# Substitutions in a minibinder against S-adenosylmethionine decarboxylase proenzyme

The target was a bacterial S-adenosylmethionine decarboxylase proenzyme.

Target sequence: MVENKYIFHNTPAADRGLEQNHSDSNALGHQLMVEYYGCSPELLNDKAHIRGAMLEAASATGATVVGEVFHGFSPHGISGVVVIAESHLAIHTWPEYGYAALDLFTCGDVVDPYKGFDLLRRELGAVRFEVREFFRGRLKPLSGRIRHKPSIVEE

Starting binder sequence: MDEVMREAGKGMRDVLNKVSDELGLSEALVEAIYENKEKKGPYFYVVVTHNGKEGKSDVIPAEELAEASKDREKYEDALRKLIKKAAERMR

Backbone model:
Amino acid sequence: MVENKYIFHNTPAADRGLEQNHSDSNALGHQLMVEYYGCSPELLNDKAHIRGAMLEAASATGATVVGEVFHGFSPHGISGVVVIAESHLAIHTWPEYGYAALDLFTCGDVVDPYKGFDLLRRELGAVRFEVREFFRGRLKPLSGRIRHKPSIVEE
Amino acid sequence: MDEVMREAGKGMRDVLNKVSDELGLSEALVEAIYENKEKKGPYFYVVVTHNGKEGKSDVIPAEELAEASKDREKYEDALRKLIKKAAERMR
């Protein structure tokens, strides 16, 4: 029986800059790196399904979609990106292995990337997954808390 | 959705950084891993990896770590215990 995993890790000192003691709450972005295993090969090679599922996942996070690009490879496999006001979702599929890799990067406190991850888990028929969590843009605030981009409507 | 994982994992990276540095493991990779096996779990354990050597802690029930996470000092103590055990077991 295959186990589902969520993996948290430190940042070894060699990989940290001079920004010591910054907390994750001061990060610009929250990234999930997802491995989906045991997916439906037919669904992973269905560009229309992958596009639809990715757009729905972006909506499930609470993000605003601004654009998308999807490409089908020969003999199989799909790469796709959804650009959101808060950042992006990216996927690559390997139908021959029943495997898909998802990058889900979100900014702001009102978006929840786990909702996008969980929707895609169901839409791809994944039997097992591994999720690694990262926080990026751990910066010294200019005037208190780090400010995220406003909604697309205000651009 | 796995609410126990989300609760126990909140602030985890900051604590892993702080405690691994305190224990002299700043050059090591310290991973806290949540698993929810069909017959056992959910639980966390820690793996420490350095220079190709690896050590693994005992497990802690995920709800116990989630409860500890409500108090920063208790959370740090719980993770410190797991990290120490993993580091002692490196081979």

Every structure and binding outcome described here was predicted by computation, not measured.

Design 1. The starting binder received D14K, E27I and E35W. D14 had hydrogen-bonded to the backbone of target D24, E27 had grazed target residues 12–14, and E35 had formed a salt bridge with target K5 near target E3. Introduced together, the substitutions produced a large loss in predicted binding. No reliable complex emerged, so the cause could not be traced, and the starting binder remained the parent.

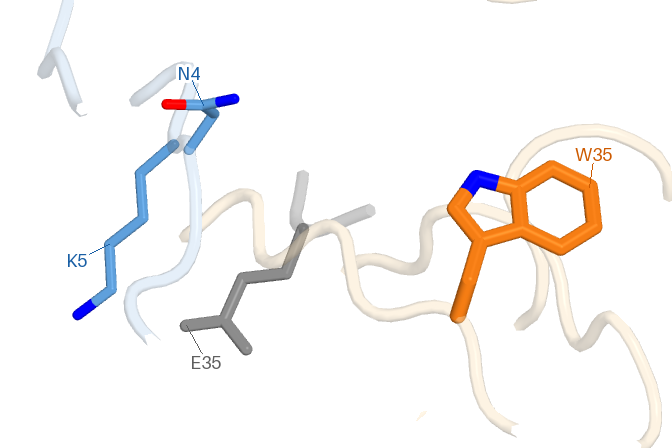
E35W overlaid on the parent's pose near target N4 and K5, with the old side chain gray, the new one orange and target residues blue. These views use one predicted model apiece and draw its polar contacts as dashes; only those that persist from model to model count as bonds in the text.

Design 2. N36Q changed a residue in the binder's first strand that had only brushed target N4. In this variant, predicted recognition of the target was better. Q36 formed a backbone hydrogen bond with N4, and binder E38 formed another with target V2. Since these were main-chain bonds, glutamine probably helped indirectly, favoring an extended strand that paired further along the target. This became the parent.

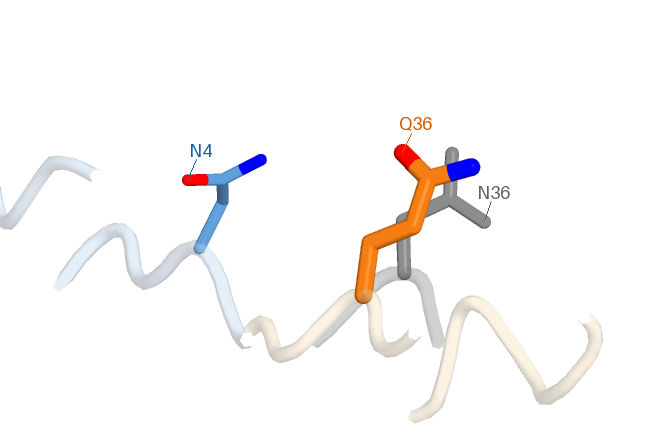
N36Q beside target N4.

Design 3. I33T altered a first-strand residue that had packed against target K5 and I7. Carrying it, the modelled complex appeared about as stable as the parent's. T33 kept those contacts, suggesting that a smaller, more polar β-branched residue sufficed here. The parent was retained.

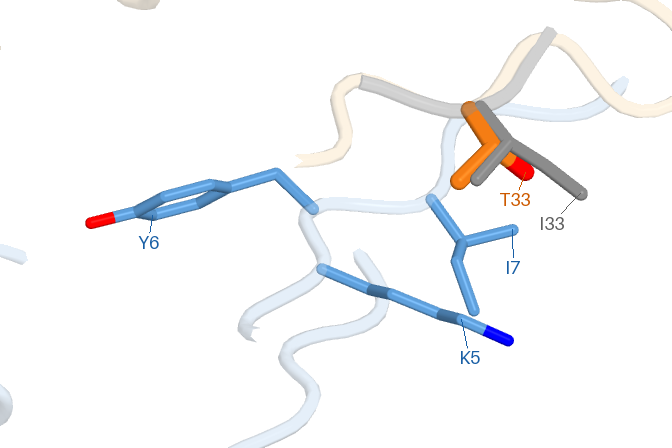
I33T with target K5, Y6 and I7.

Design 4. R6M, A32V and Y34L were combined. Binder R6, in the first helix, had bridged to target D112 and rested on target Y114, while A32 and Y34 had paired with the backbone of target F8 and Y6. The set lowered predicted binding and was dropped. Strand pairing and packing survived, but M6 could not form the salt bridge, and binder R13 and S20 lost hydrogen bonds. The missing charge was a plausible, unisolated cause.

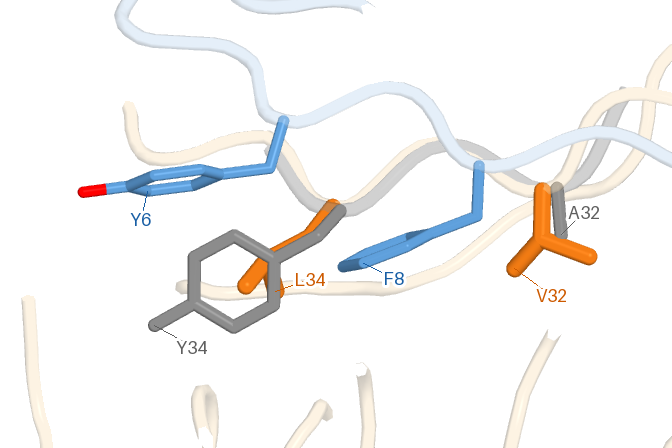
Y34L and A32V with target Y6 and F8.

Design 5. This design carried D14E, A28I and E35Y. D14 had hydrogen-bonded to target S23, the backbone of A28 had bonded to target N10, and E35 had lain against target E3 and K5. Predicted recognition was far poorer, and the parent stood. No credible pose was available to explain why, although, as in design 1, position 35 had received an aromatic ring.

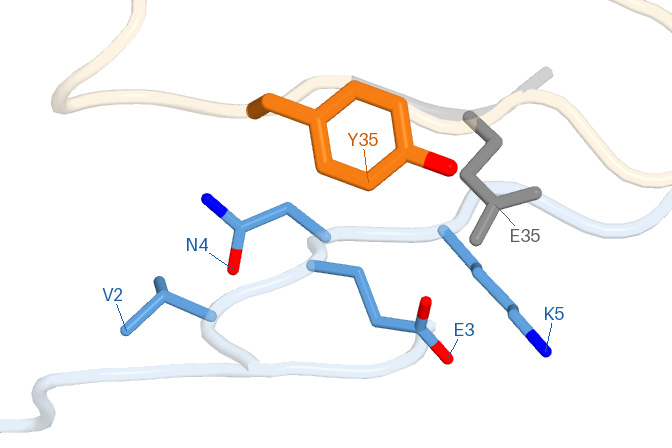
E35Y overlaid on the parent's pose near target V2, E3, N4 and K5.

Design 6. V30T, E31F and Q36H all fell in the first strand. V30 and Q36 had paired with target N10 and N4, and E31 had packed on target I7 and bridged to target R132. The complex was predicted to be far less stable than the parent's, and the set was discarded. The binder could not be placed reliably. Phenylalanine could not have kept the salt bridge, but its share of the loss was unknown.

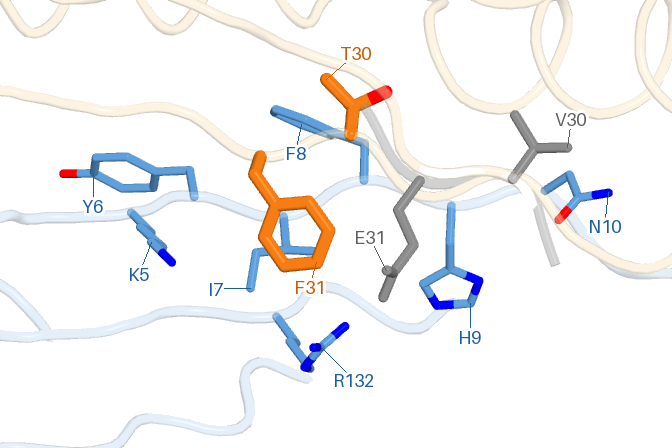
E31F and V30T overlaid on the parent's pose near target I7, N10 and R132.

Design 7. R13N and S26W were combined with I33T. R13, in the second helix, had contacted target H9, T11, D24, E133 and F135, close to the like charge of target R138. S26 had bonded to the backbone of target A13, and I33 had packed on target K5 and I7. The substitutions produced a gain in predicted binding, giving a new parent. N13 bonded to the backbone of target H9 and E133, W26 packed on A13 and added a backbone bond to target A14, and T33 touched only K5. Relief of repulsion from R138 or the added loop contacts may have been responsible.

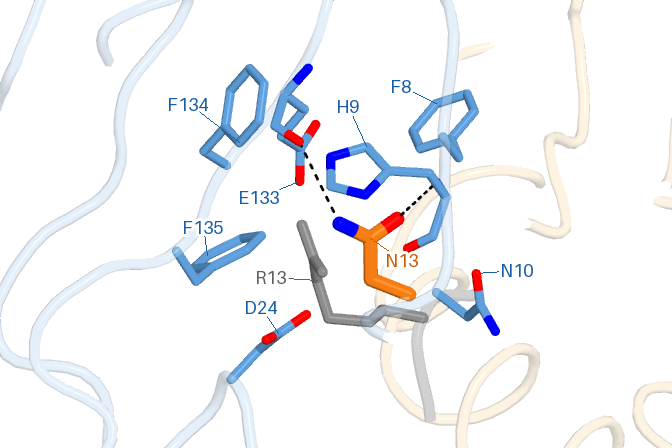
R13N among target H9, D24, E133 and F135.

Design 8. N13D and E54K accompanied the reversion W26S. N13 had bonded to the backbone of target H9 and E133, W26 had lain on target A13, and E54 had made no lasting contact. Predicted recognition was better, and all three were carried forward. Although near target E133, D13 packed on target F135 and formed a salt bridge with target R138. S26 kept the backbone bond to A13, and K54 stayed off the interface. Charge pairing with R138 was the likeliest explanation, though it was not tested alone.

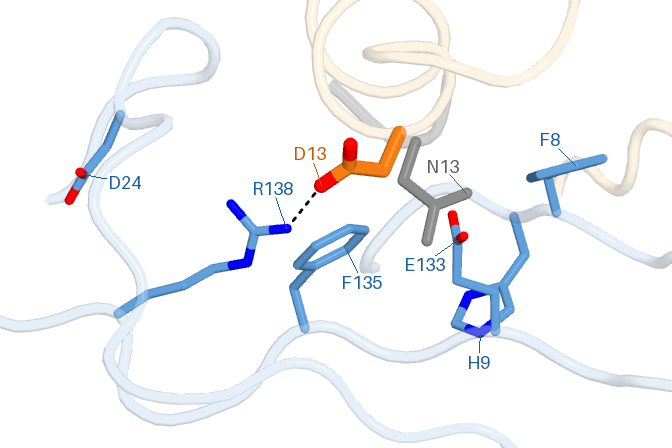
N13D with target E133, F135 and R138.

Design 9. D13N and D14E were made with S26W. Both aspartates had bridged to target R138, and S26 had paired with target A13. The modelled complex appeared less stable than the parent's, which was kept. N13 returned to the backbone of target H9 and E133, E14 lay by target S23 and D24, and W26 packed on A13. These contacts apparently did not compensate for leaving R138 unpaired.

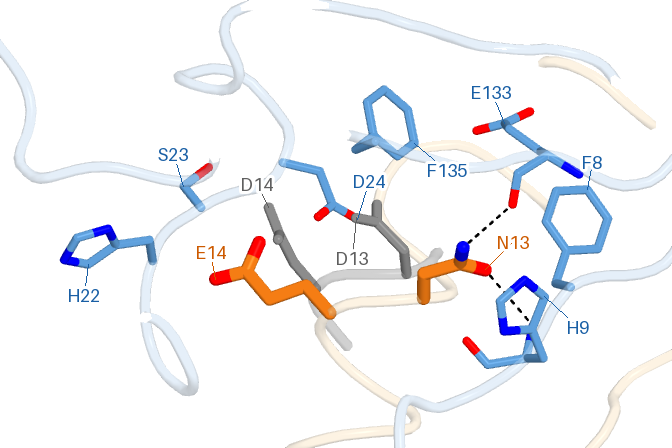
D13N and D14E near target H9, S23, D24 and E133.

Design 10. D13N and S26W were next paired with E38K. D13 had engaged target F135 and R138, S26 target A13, and E38 target M1. The combination produced a loss in predicted binding and was not adopted. W26 again packed on A13, but K38 left the target and N13 held only the backbone of target H9. Even the unchanged binder D14 lost its bridge to R138, suggesting that D13 helped position its neighbor.

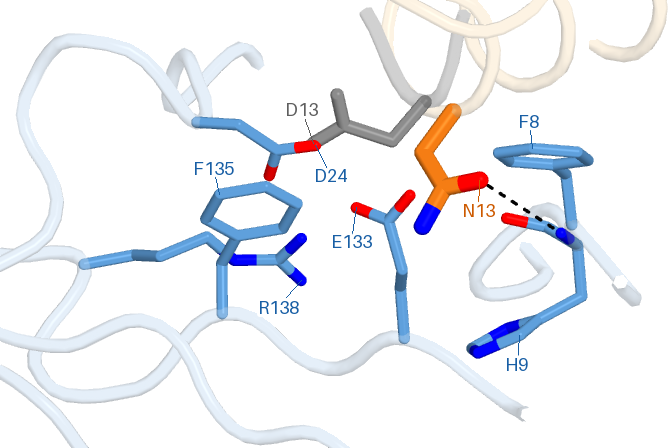
D13N near target H9, F135 and R138.

Design 11. L16V, E27I and E35R were introduced. Binder L16 had packed against target F8, H9 and N10, E27 had skirted target residues 12–14, and E35 had lain on target K5. Predicted recognition was far poorer, leaving the parent in place. No dependable pose resulted. Valine may have been too short for the F8 surface, or arginine repelled by K5, but E27I was also shared with design 1.

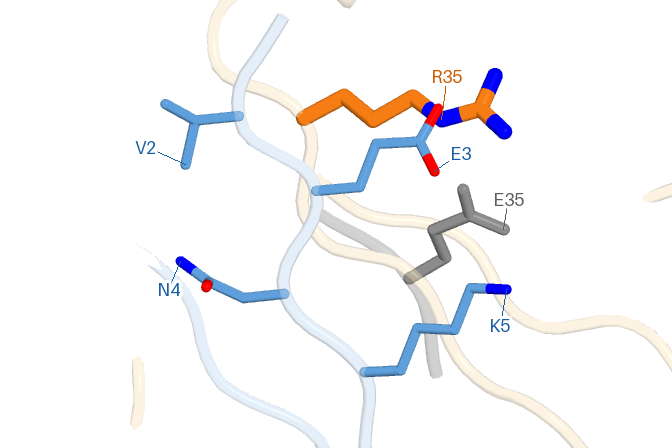
E35R overlaid on the parent's pose near target E3 and K5.

Design 12. This design combined M5Q, E31K and E35Q. Binder M5 had packed on target Y6 and Y114, E31 on target I7 while bridging to target R132, and E35 on target K5. The modelled complex appeared less stable, and the parent was kept. Q35 hydrogen-bonded to target E3, but Q5 lost Y114, and K31 lost the salt bridge and scarcely reached I7. Those losses probably outweighed the new bond.

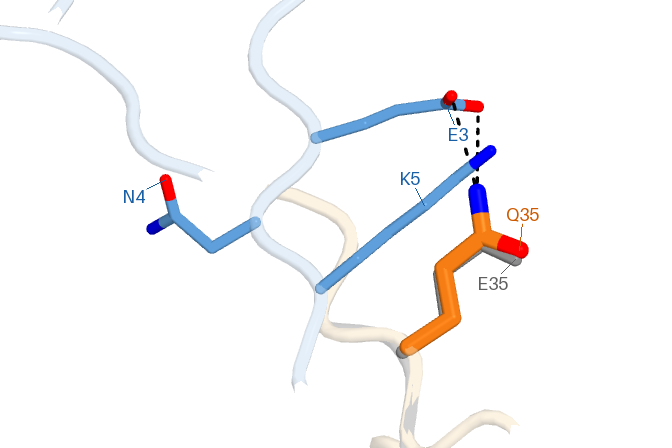
E35Q with target E3, N4 and K5.

Design 13. E31A alone shortened the side chain that had touched target I7 and R132. It produced a large loss in predicted binding and was rejected. No reliable complex remained, making this the clearest evidence for an individual side chain. Alanine presumably forfeited both packing and charge pairing. Since K31 had still allowed a pose in design 12, side-chain length may have mattered alongside charge.

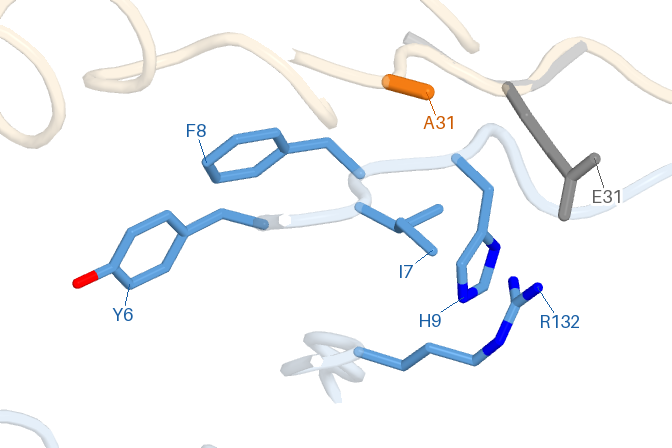
E31A overlaid on the parent's pose near target I7 and R132.

Design 14. R6Y, D13V and Q36L were made together. Binder R6 and D13 had bridged to target D112 and R138, respectively, and Q36 had paired with target N4. Predicted recognition was far poorer, and the parent stood. Binder Y6 packed on target Y114, V13 packed on target F8 and F135, and L36 kept the backbone bond. The bridges to D112 and R138 vanished, however, suggesting that nonpolar packing could not replace them.

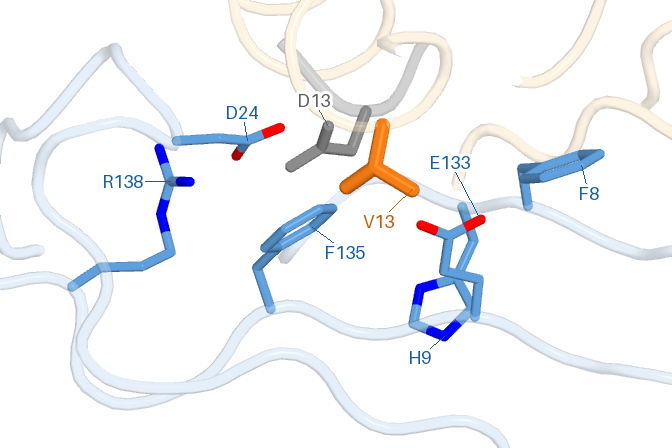
D13V with target F8, F135 and R138.

Design 15. L16F, E27D and E31L changed the residues that had lain on target F8–N10, beside target residues 12–14, and against target I7 and R132, respectively. The modelled complex appeared far less stable than the parent's, which was retained. F16 lost contact with F8, D27 remained peripheral, and L31 kept I7 without the salt bridge. Binder Q36 also came unpaired from target N4. The losses at positions 16 and 31 may each have contributed.

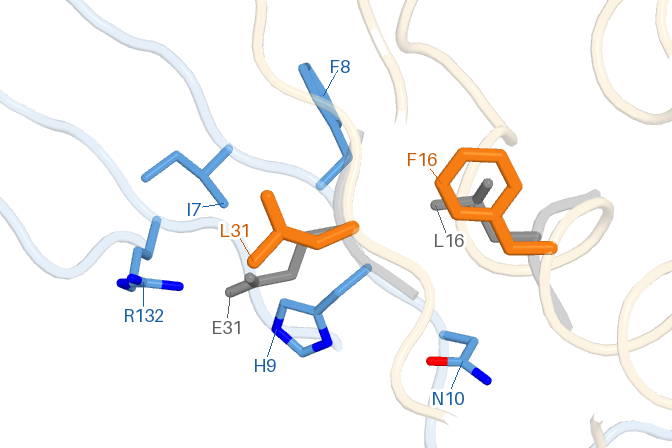
L16F and E31L with target I7, F8, H9, N10 and R132.

Design 16. K18N, Y34R and E38Q replaced residues that had packed on target H22, Y6 and M1, respectively. They produced a large loss in predicted binding and were not kept. R34 still paired with and packed on Y6, but N18 left the target and Q38 barely reached it. Binder M1 and M5 also lost contact with target D118 and Y114, respectively. Loosened peripheral packing may have contributed, but the contacts did not clearly explain so large a drop.

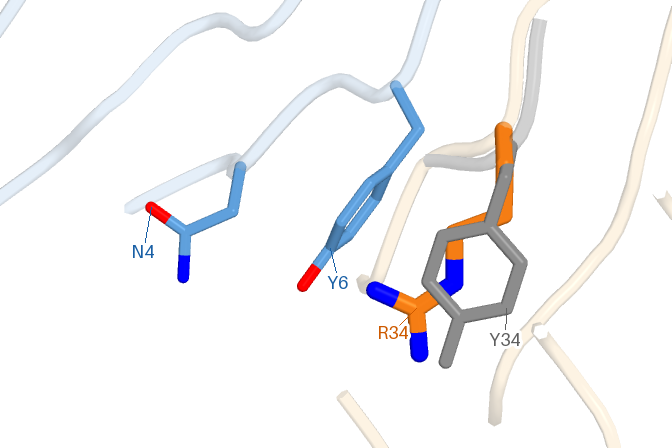
Y34R with target N4 and Y6.

Design 8 was the best overall, with far better predicted binding than the starting binder, from which it differed by R13D, I33T, N36Q and E54K.

Final binder sequence: MDEVMREAGKGMDDVLNKVSDELGLSEALVEATYEQKEKKGPYFYVVVTHNGKKGKSDVIPAEELAEASKDREKYEDALRKLIKKAAERMR

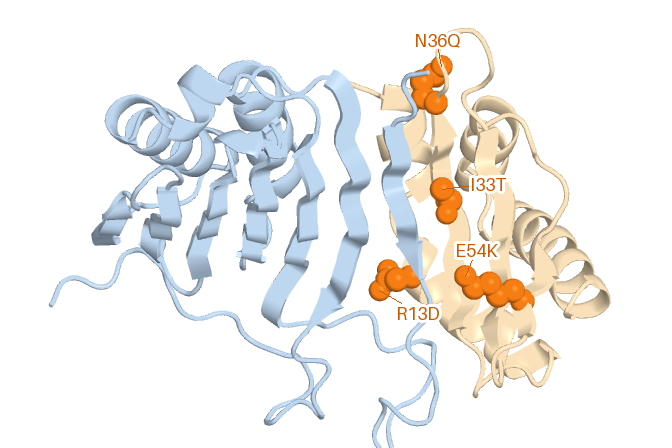
The final complex, with the target pale blue, the binder pale orange and the side chains changed from the start as orange spheres.

The predictions favored a binder strand, residues 30–36, paired with the backbone of target N4–N10. Glutamine was preferred to asparagine at 36, and either isoleucine or threonine served at 33. Complementary charges surrounded this strand: binder E31 with target R132, binder D13 and D14 with target R138, and binder R6 with target D112. The best design also kept nonpolar packing, with binder M12, L16 and F44 on target F8, and binder M5 and Y34 on target Y6.

The predictions argued most directly against shortening E31 to alanine. Less certainly, because other substitutions came with them, they disfavored removing the charges at 6 and 13, resizing L16, replacing Y34, and placing an aromatic residue or arginine at 35.